# Candidate notes: a minibinder against a RepL domain

The target is a bacterial plasmid replication protein, a RepL domain-containing protein; the sequence shown may be one domain of it. The binder is a 74-residue helical minibinder. Every structure and every binding outcome in these notes comes from computational prediction, and nothing here has been measured.

Target sequence: MKRLTKTAVSDKIEANKDKIYRISDPIQLAEIFFPAKNAHQKRAAFLAILFEIKNAKDQKLDTTDHISKEYVLGQSSVTKARIKMSRIGLIRKRNGYWIFSSVFGKTLKNLITKIDAYQMPAQTDQEKKRERFYIEMAKNMN

Starting binder sequence: SLTERERIEVVEAGGRGDPKQDRVLDEVFREKGDDAAALERAFRRVRPDASDAQFQVFLAMYRSAVADLLARRA

Folding the sequences together gives this model.
């Protein structure tokens, strides 16, 4: 998919603005993971790390040490972005290389499944009892 | 257009004091358009051999900083 900065897809269709936001550009992912308004360099570092792994031979990146200089980013921002990306399961280091990891995606799929199951109407007595328990907890928590 | 104080904030977002980045931002501030093509022309006047990925990372940082500034004006 081409970069949204050259194709203003999200800006061209006002009816599509009502369809809920879609994550179709890596920068949108960066905004989710680094939501602080002033996190400009961490978001940029996130993209740089993604591009470096994507474009590395066999998508295996041997180091991130060059990224600060080559992308003109603070080393602290590059390090913090790499650590967070690894912690959440987007990348990992294996056999001396940084590679993409499917852990985050698998975790989201599992979460979607659990949310769907929770939202289905309770069918057994045990499910009905659990549903009432969660409703009572929500009331007590305000 | 950005005020002088706002330009300083963008320079700080870009890692103030890096001479190459500061020169890029100077060219960007002189550019009349703010579309990707105009920004790429300004970027390439300073960094003609930079990869497309290097430009896109710069553009993302720049637009993030500018969007934050414009949101605070309102």
């Amino acid at each position: 998919m081409k970069r949204l900065t050259k194709t203003a897809v999200s800006d061209k269709i006002e009816a599509n603005k009502d369809k809920i936001y879609r994550i179709s550009d890596p920068i949108q992912l960066a905004e989710i993971f680094f939501p602080a308004k002033n996190a400009h360099q961490k978001r940029a570092a996130f993209l740089a790390i993604l591009f470096e792994i994507k474009n590395a031979k066999d998508q295996k990146l041997d180091t991130t040490d060059h990224i600060s200089k080559e992308y003109v980013l603070g080393q602290s921002s590059v390090t913090k972005a790499r650590i967070k990306m690894s912690r959440i399961g987007l990348i990992r280091k294996r056999n001396g290389y940084w590679i993409f990891s499917s852990v985050f995606g698998k975790t989201l799929k599992n979460l979607i499944t659990k949310i769907d199951a929770y939202q289905m109407p309770a069918q057994t007595d045990q499910e009905k009892k659990r549903e009432r328990f969660y409703i009572e907890m929500a009331k007590n928590m305000n | 257009s950005l005020t002088e104080r706002e330009r300083i904030e963008v320079v700080e977002a870009g890692g103030r004091g890096d001479p190459k980045q500061d020169r890029v931002l100077d060219e960007v501030f002189r550019e009349k358009g703010d579309d990707a093509a105009a920004l790429e022309r300004a970027f390439r006047r300073v960094r003609p051999d930079a990869s497309d990925a290097q430009f896109q990372v710069f553009l993302a940082m720049y637009r993030s900083a500018v969007a934050d500034l414009l949101a605070r004006r309102a």

In the starting model, the fourth helix of the binder does most of the work. Binder V57 sits among target A44, L47, A48, F51 and Y71, with binder A53 and Q56 against F51. Further along, binder M61, S64, A65 and D68 gather around target H40, and S64 hydrogen-bonds to H40 and R43. A second patch forms near target E70, Y71 and V72, where binder D18, Q21, R47 and Q54 make contact. Binder A13 reaches H40 and Q41. Each candidate below is built on the best design so far, which at first is this one.

## 1. Q to M at position 21

Binder Q21, on helix 2, lies against target V72. The substitution swaps a polar side chain for a greasy one of similar length. It is binding to the target that is assessed here, and the variant is predicted to bind far less strongly than the best design so far, which stays in place. M21 still rests on V72, while binder S64 loses its packing against H40. The contacts offer no clear reason for so large a drop.

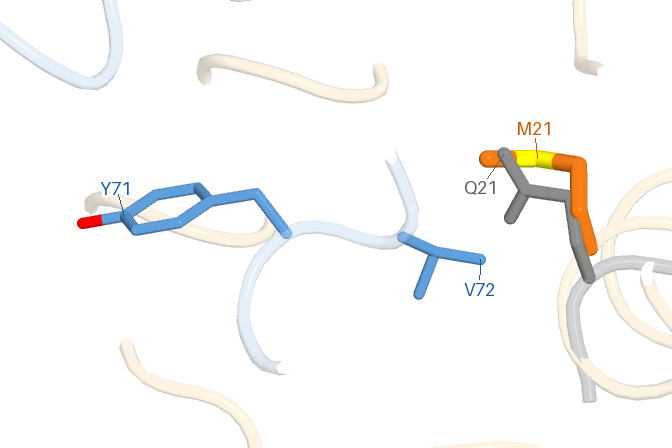
Q to M at position 21, with target Y71 and V72; the old side chain is gray, the new one orange and the target's residues blue. These views use one predicted model apiece and draw its polar contacts as dashes; the text goes by what most predictions agree on, which may be fewer bonds.

## 2. G to K at position 15, A to L at position 53, A to G at position 65

Binder G15 only grazes target Q41. A53 sits against F51, and A65 both packs against H40 and hydrogen-bonds to it through its backbone. This triple variant is likely to bind the target far less avidly than the best design so far, by prediction, and is not carried forward. The model finds no reliable arrangement, so new contacts cannot be read. One possibility is that glycine, lacking a side chain, gives up contact at H40, but the three substitutions cannot be separated.

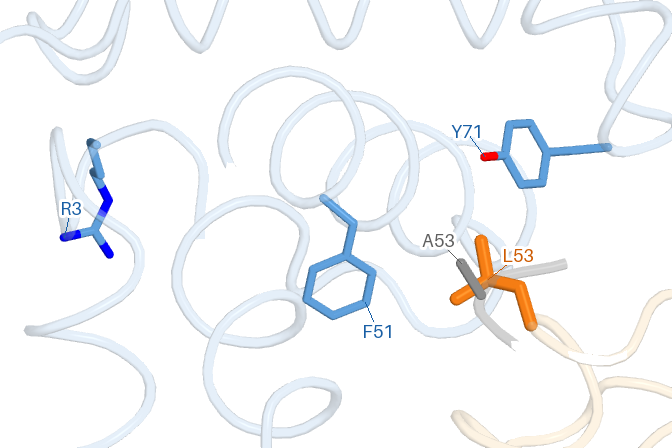
A to L at position 53, with target R3, F51 and Y71.

## 3. G to A at position 14, A to V at position 36, Q to I at position 54

Binder G14 lightly meets target Q41 and V72, and A36 has no steady contact. Q54 packs against Y71 and its side chain hydrogen-bonds to the backbone of E70. Should the binder carry all three substitutions, its predicted affinity for the target falls far below that of the best design so far, which is kept. No dependable pose emerges. Isoleucine cannot make the side-chain hydrogen bond that glutamine made, which may contribute, though the other two changes share the blame.

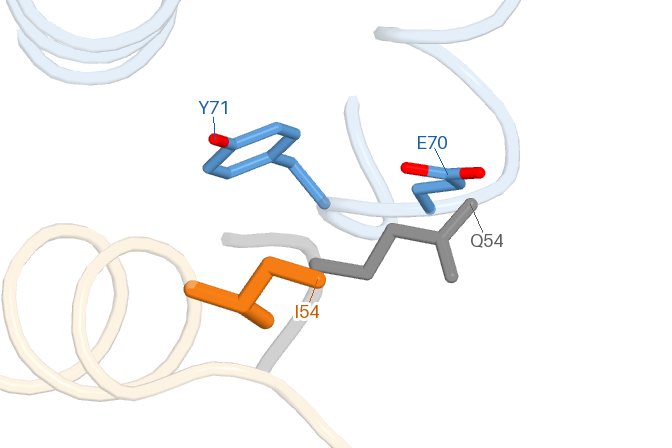
Q to I at position 54, with target E70 and Y71.

## 4. R to A at position 30

Binder R30, on helix 2, has no steady contact with the target. The substitution removes a long, positively charged side chain. The variant is predicted to bind about as strongly as the best design so far, so the design does not change. A30 has no steady contact either, and the level result is probably what one should expect of a side chain that sits away from the interface.

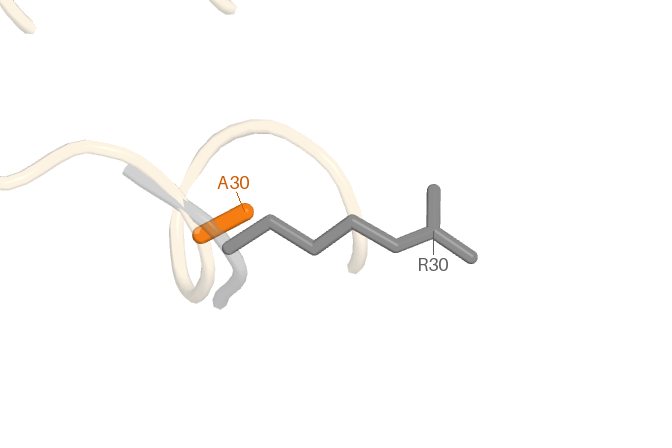
R to A at position 30, with no target residue close enough to be drawn.

## 5. G to Q at position 14

Binder G14, near the end of helix 1, makes only slight contact with target Q41 and V72. Glutamine adds a sizeable polar side chain. The variant is likely to bind the target less avidly than the best design so far, the model suggests, and it is set aside. Q14 still only brushes Q41, and the whole pose shifts: binder A13 loses its packing on H40 and its backbone hydrogen bond to Q41, D68 loses K37, and M61 gains Q41. The extra bulk may be what disturbs the fit.

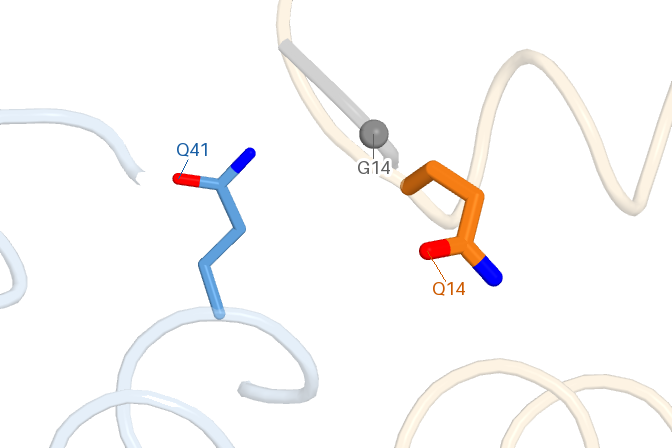
G to Q at position 14, with target Q41.

## 6. Q to Y at position 54

Binder Q54 again starts with its side-chain hydrogen bond to the backbone of target E70 and its packing on Y71. Tyrosine is larger and aromatic. Should the binder carry this substitution, its affinity for the target is expected to fall a long way, and the best design so far remains. The model gives no trustworthy pose to interpret. Tyrosine's bulk may simply not fit where glutamine did.

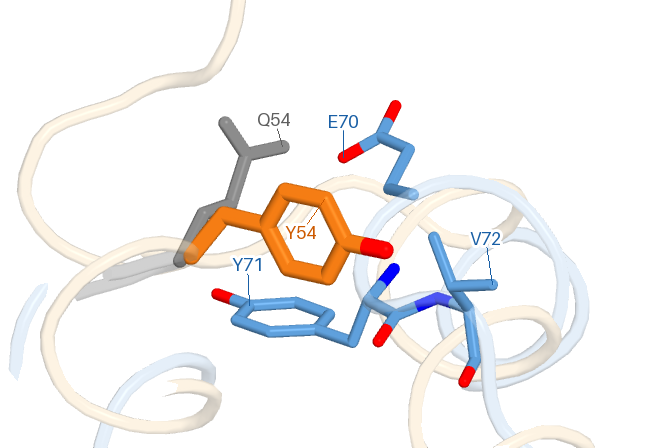
Q to Y at position 54, laid onto the earlier design's pose, with target E70, Y71 and V72.

## 7. Q to M at position 21, D to N at position 52, A to V at position 65

Binder Q21 lies against target V72, D52 has no steady contact, and A65 packs on H40 while hydrogen-bonding to it through its backbone. This combination is predicted to bind more strongly than the best design so far and replaces it. M21 keeps V72, N52 stays clear of the target, and V65 keeps its packing on H40 without the backbone bond. Binder R16 now rests on Q41, while A13 loses H40 and Q41, and Q54 loses its bond to E70. Valine's larger greasy surface may help at H40, but the trial does not isolate it; methionine at 21 on its own fared badly in the starting design.

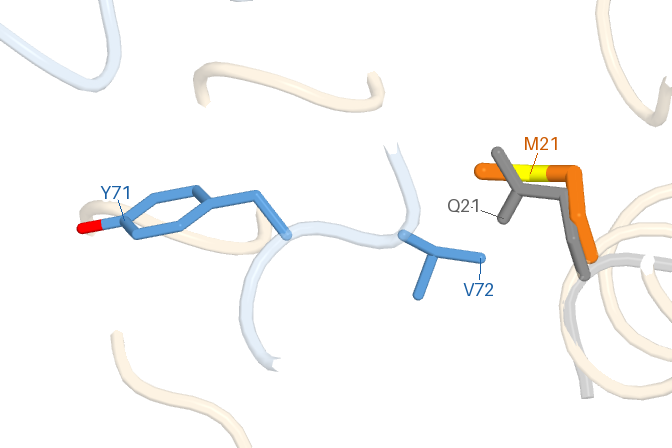
Q to M at position 21, with target Y71 and V72.

## 8. K to M at position 20

Binder K20, on helix 2, makes only light contact with target V72. Methionine drops the positive charge and offers a greasy side chain. The variant is likely to bind the target about as well as the best design so far, according to the model, so the best design is unchanged. M20 does pack against V72, yet the added contact brings no predicted gain; losing the charge may offset it.

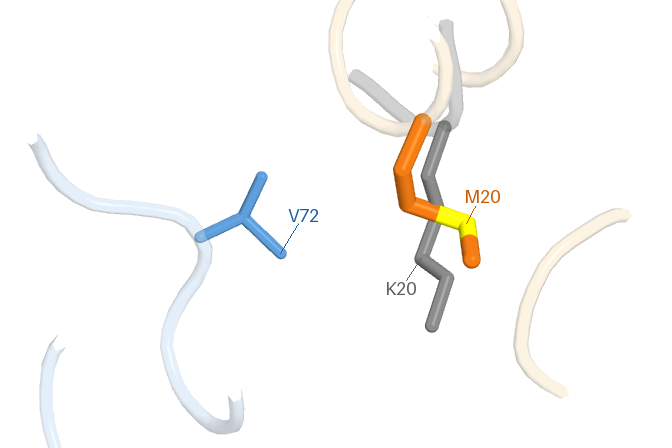
K to M at position 20, with target V72.

## 9. A to K at position 53

Binder A53, on helix 4, is a small side chain resting against target F51. Lysine is long and charged. Should the binder carry it, its affinity for the target is predicted to drop sharply, and the substitution is not kept. No reliable pose is available to show where K53 goes. A charged side chain is probably a poor partner for the aromatic, greasy F51.

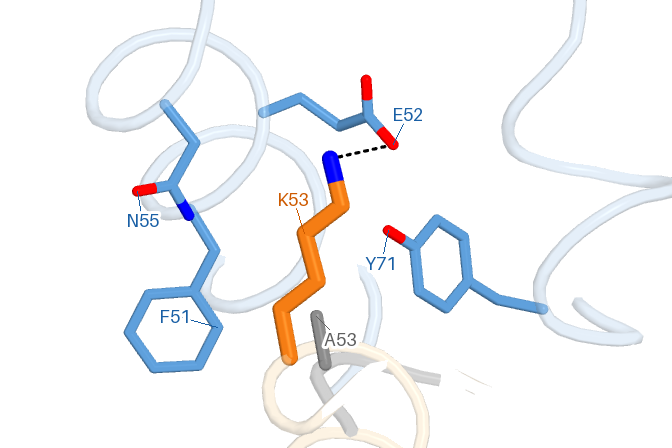
A to K at position 53, with target F51, E52, N55 and Y71.

## 10. K to R at position 20

Binder K20 still only skims target V72. Arginine preserves the positive charge on a somewhat larger side chain. The variant is predicted to bind more strongly than the best design so far, and it becomes the new best. R20's side chain hydrogen-bonds to the backbone of target K69 and packs against that residue. The new hydrogen bond is a plausible source of the gain, since methionine here found V72 without one and only held level.

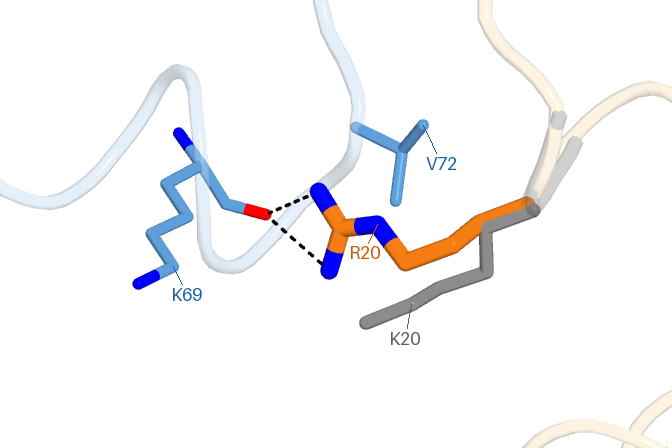
K to R at position 20, with target K69 and V72.

## 11. V to I at position 24

Binder V24, on helix 2, has no steady contact with the target. Isoleucine is only slightly larger and just as greasy. The variant is likely to bind the target more avidly than the best design so far, by prediction, and is carried forward. I24 does not touch the target either. Elsewhere, binder R16 gains a hydrogen bond to S77 and R47 packs on V72, while D18 loses its packing there. The benefit may be indirect, through the binder's own packing, but the contacts do not settle it.

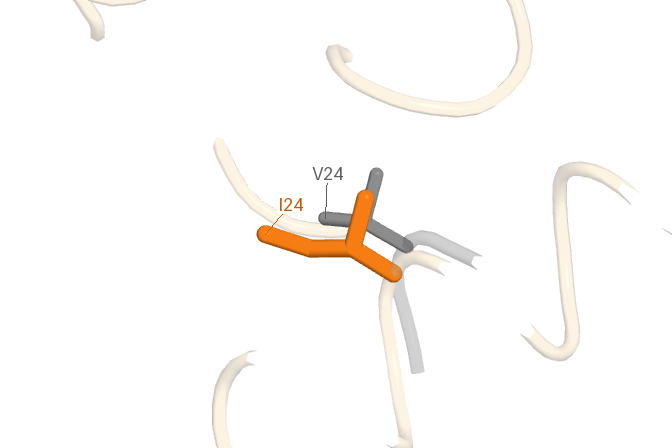
V to I at position 24, with no target residue close enough to be drawn.

## 12. D to N at position 18

Binder D18, in the loop before helix 2, now only grazes target V72. Asparagine is nearly the same size but uncharged. Should the binder carry this substitution, its predicted affinity for the target holds steady, and the best design so far stands. N18 meets V72 just as lightly. The charge apparently matters little at so slight a contact.

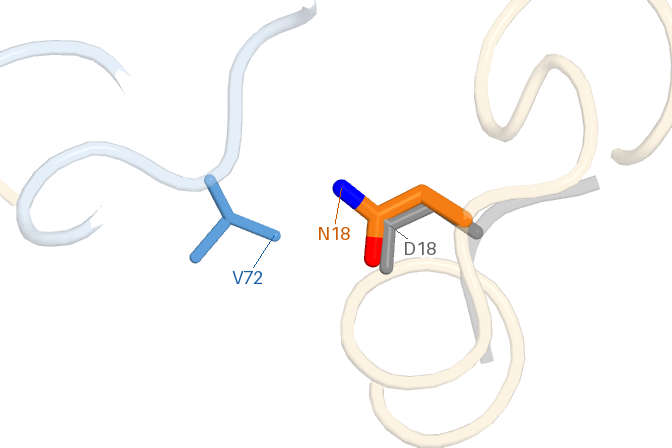
D to N at position 18, with target V72.

## 13. Q to L at position 56

Binder Q56, on helix 4, touches target F51 only lightly in the current design. Leucine replaces a polar side chain with a greasy one. The variant is predicted to bind about as strongly as the best design so far, which is retained. L56 has the same light contact with F51, and binder A60 loses its packing on I27. Greasiness may bring little here because the side chain hardly meets the target.

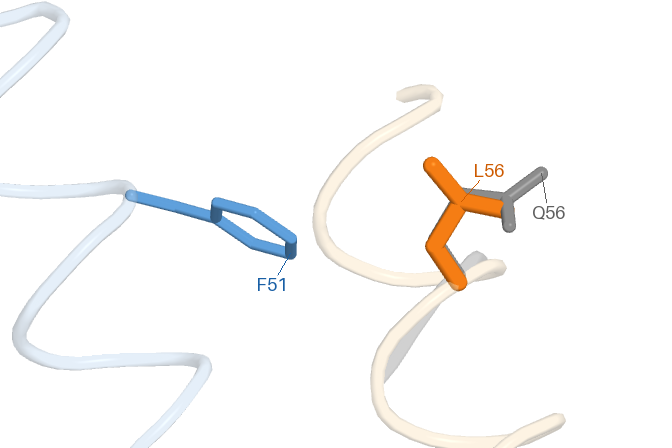
Q to L at position 56, with target F51.

## 14. R to Q at position 16, R to L at position 47, A to L at position 53

Binder R16 hydrogen-bonds to target Q41 and S77 and packs on Q41. R47 hydrogen-bonds to the backbone of E70 and packs on V72, and A53 lies against F51. This triple variant is likely to bind the target far less avidly than the best design so far, the model indicates, and is rejected. Q16 keeps only its packing on Q41, L47 retains a faint touch on V72, and L53 still meets F51. Binder V57 loses L47, while R20 gains packing on K69. Losing the hydrogen bonds of both arginines may be costly, though no single change can be held responsible.

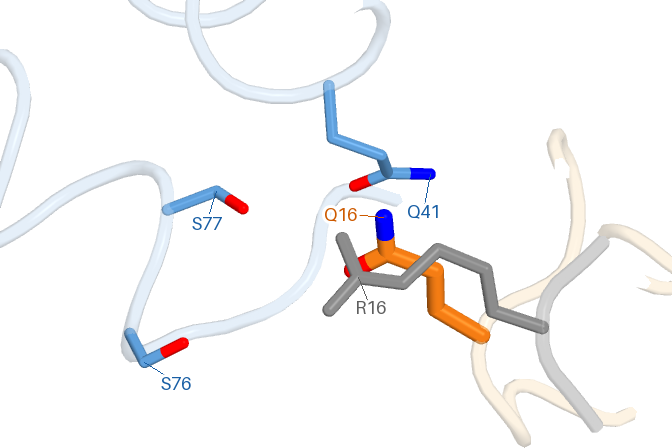
R to Q at position 16, with target Q41, S76 and S77.

## 15. R to M at position 20, D to E at position 22, F to H at position 29

Binder R20 hydrogen-bonds to the backbone of target K69 and packs on V72; D22 and F29 have no steady contact. Should the binder carry all three substitutions, its affinity for the target is expected to stay level, and the best design so far is unchanged. M20 keeps V72 but loses the hydrogen bond, and E22 and H29 remain off the target. Either that bond counts for less in this background, or another change makes up for it.

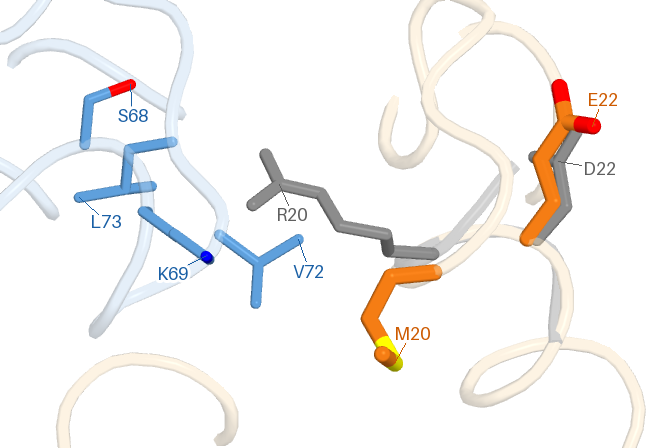
R to M at position 20 and D to E at position 22, with target S68, K69, V72 and L73.

## 16. V to A at position 65

Binder V65, on helix 4, packs on target H40. Alanine is smaller and brings back the residue of the starting design. The variant is predicted to bind far less strongly than the best design so far, so valine stays. A65 still rests on H40, but its smaller side chain probably covers less of it.

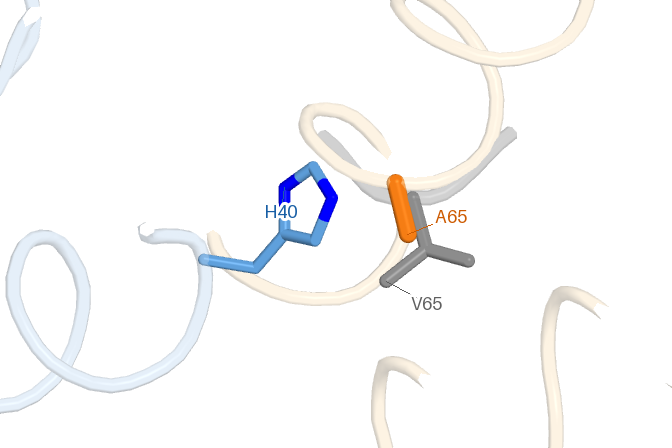
V to A at position 65, with target H40.

## The best design overall

The best design is the one reached with I24. It differs from the start by R20, M21, I24, N52 and V65, and is predicted to bind far more strongly.

Final binder sequence: SLTERERIEVVEAGGRGDPRMDRILDEVFREKGDDAAALERAFRRVRPDASNAQFQVFLAMYRSVVADLLARRA

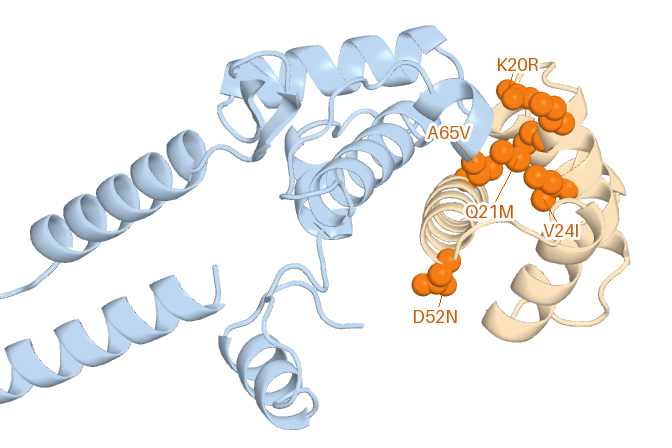
The whole final complex, with the target pale blue, the binder pale orange and the side chains that differ from the start as orange spheres.

## What this target wants from a binder

The predictions favor a helix 4 that lays small and greasy side chains along the target. V57 sits in the pocket lined by A44, L47, A48, F51 and Y71, and M61 covers H40 and A44; neither was varied. Position 53, against F51, favors a small alanine: lysine fails alone, and leucine fails in two combinations. Position 65, against H40, favors valine over alanine in the final background.

Around that core, polar side chains serve the edges. S64 hydrogen-bonds to H40 and R43. Position 54 favors glutamine beside E70 and Y71; tyrosine fails alone and isoleucine in company. Arginines at 16 and 47 bond to Q41 and S77 and to the backbone of E70, and look worth keeping, though they were only replaced together with a third change. At position 20, arginine improves on lysine, but methionine with two other changes matches it, so its advantage is uncertain.

Position 14 is best left as glycine, since glutamine weakens predicted binding. Methionine at 21 is acceptable in the final design but harmful alone in the start, so its value depends on its surroundings. Positions 18, 30 and 56 tolerate the single changes tried. Above all, the predictions advise against bulk or charge at position 53 and against giving up the glutamine at 54.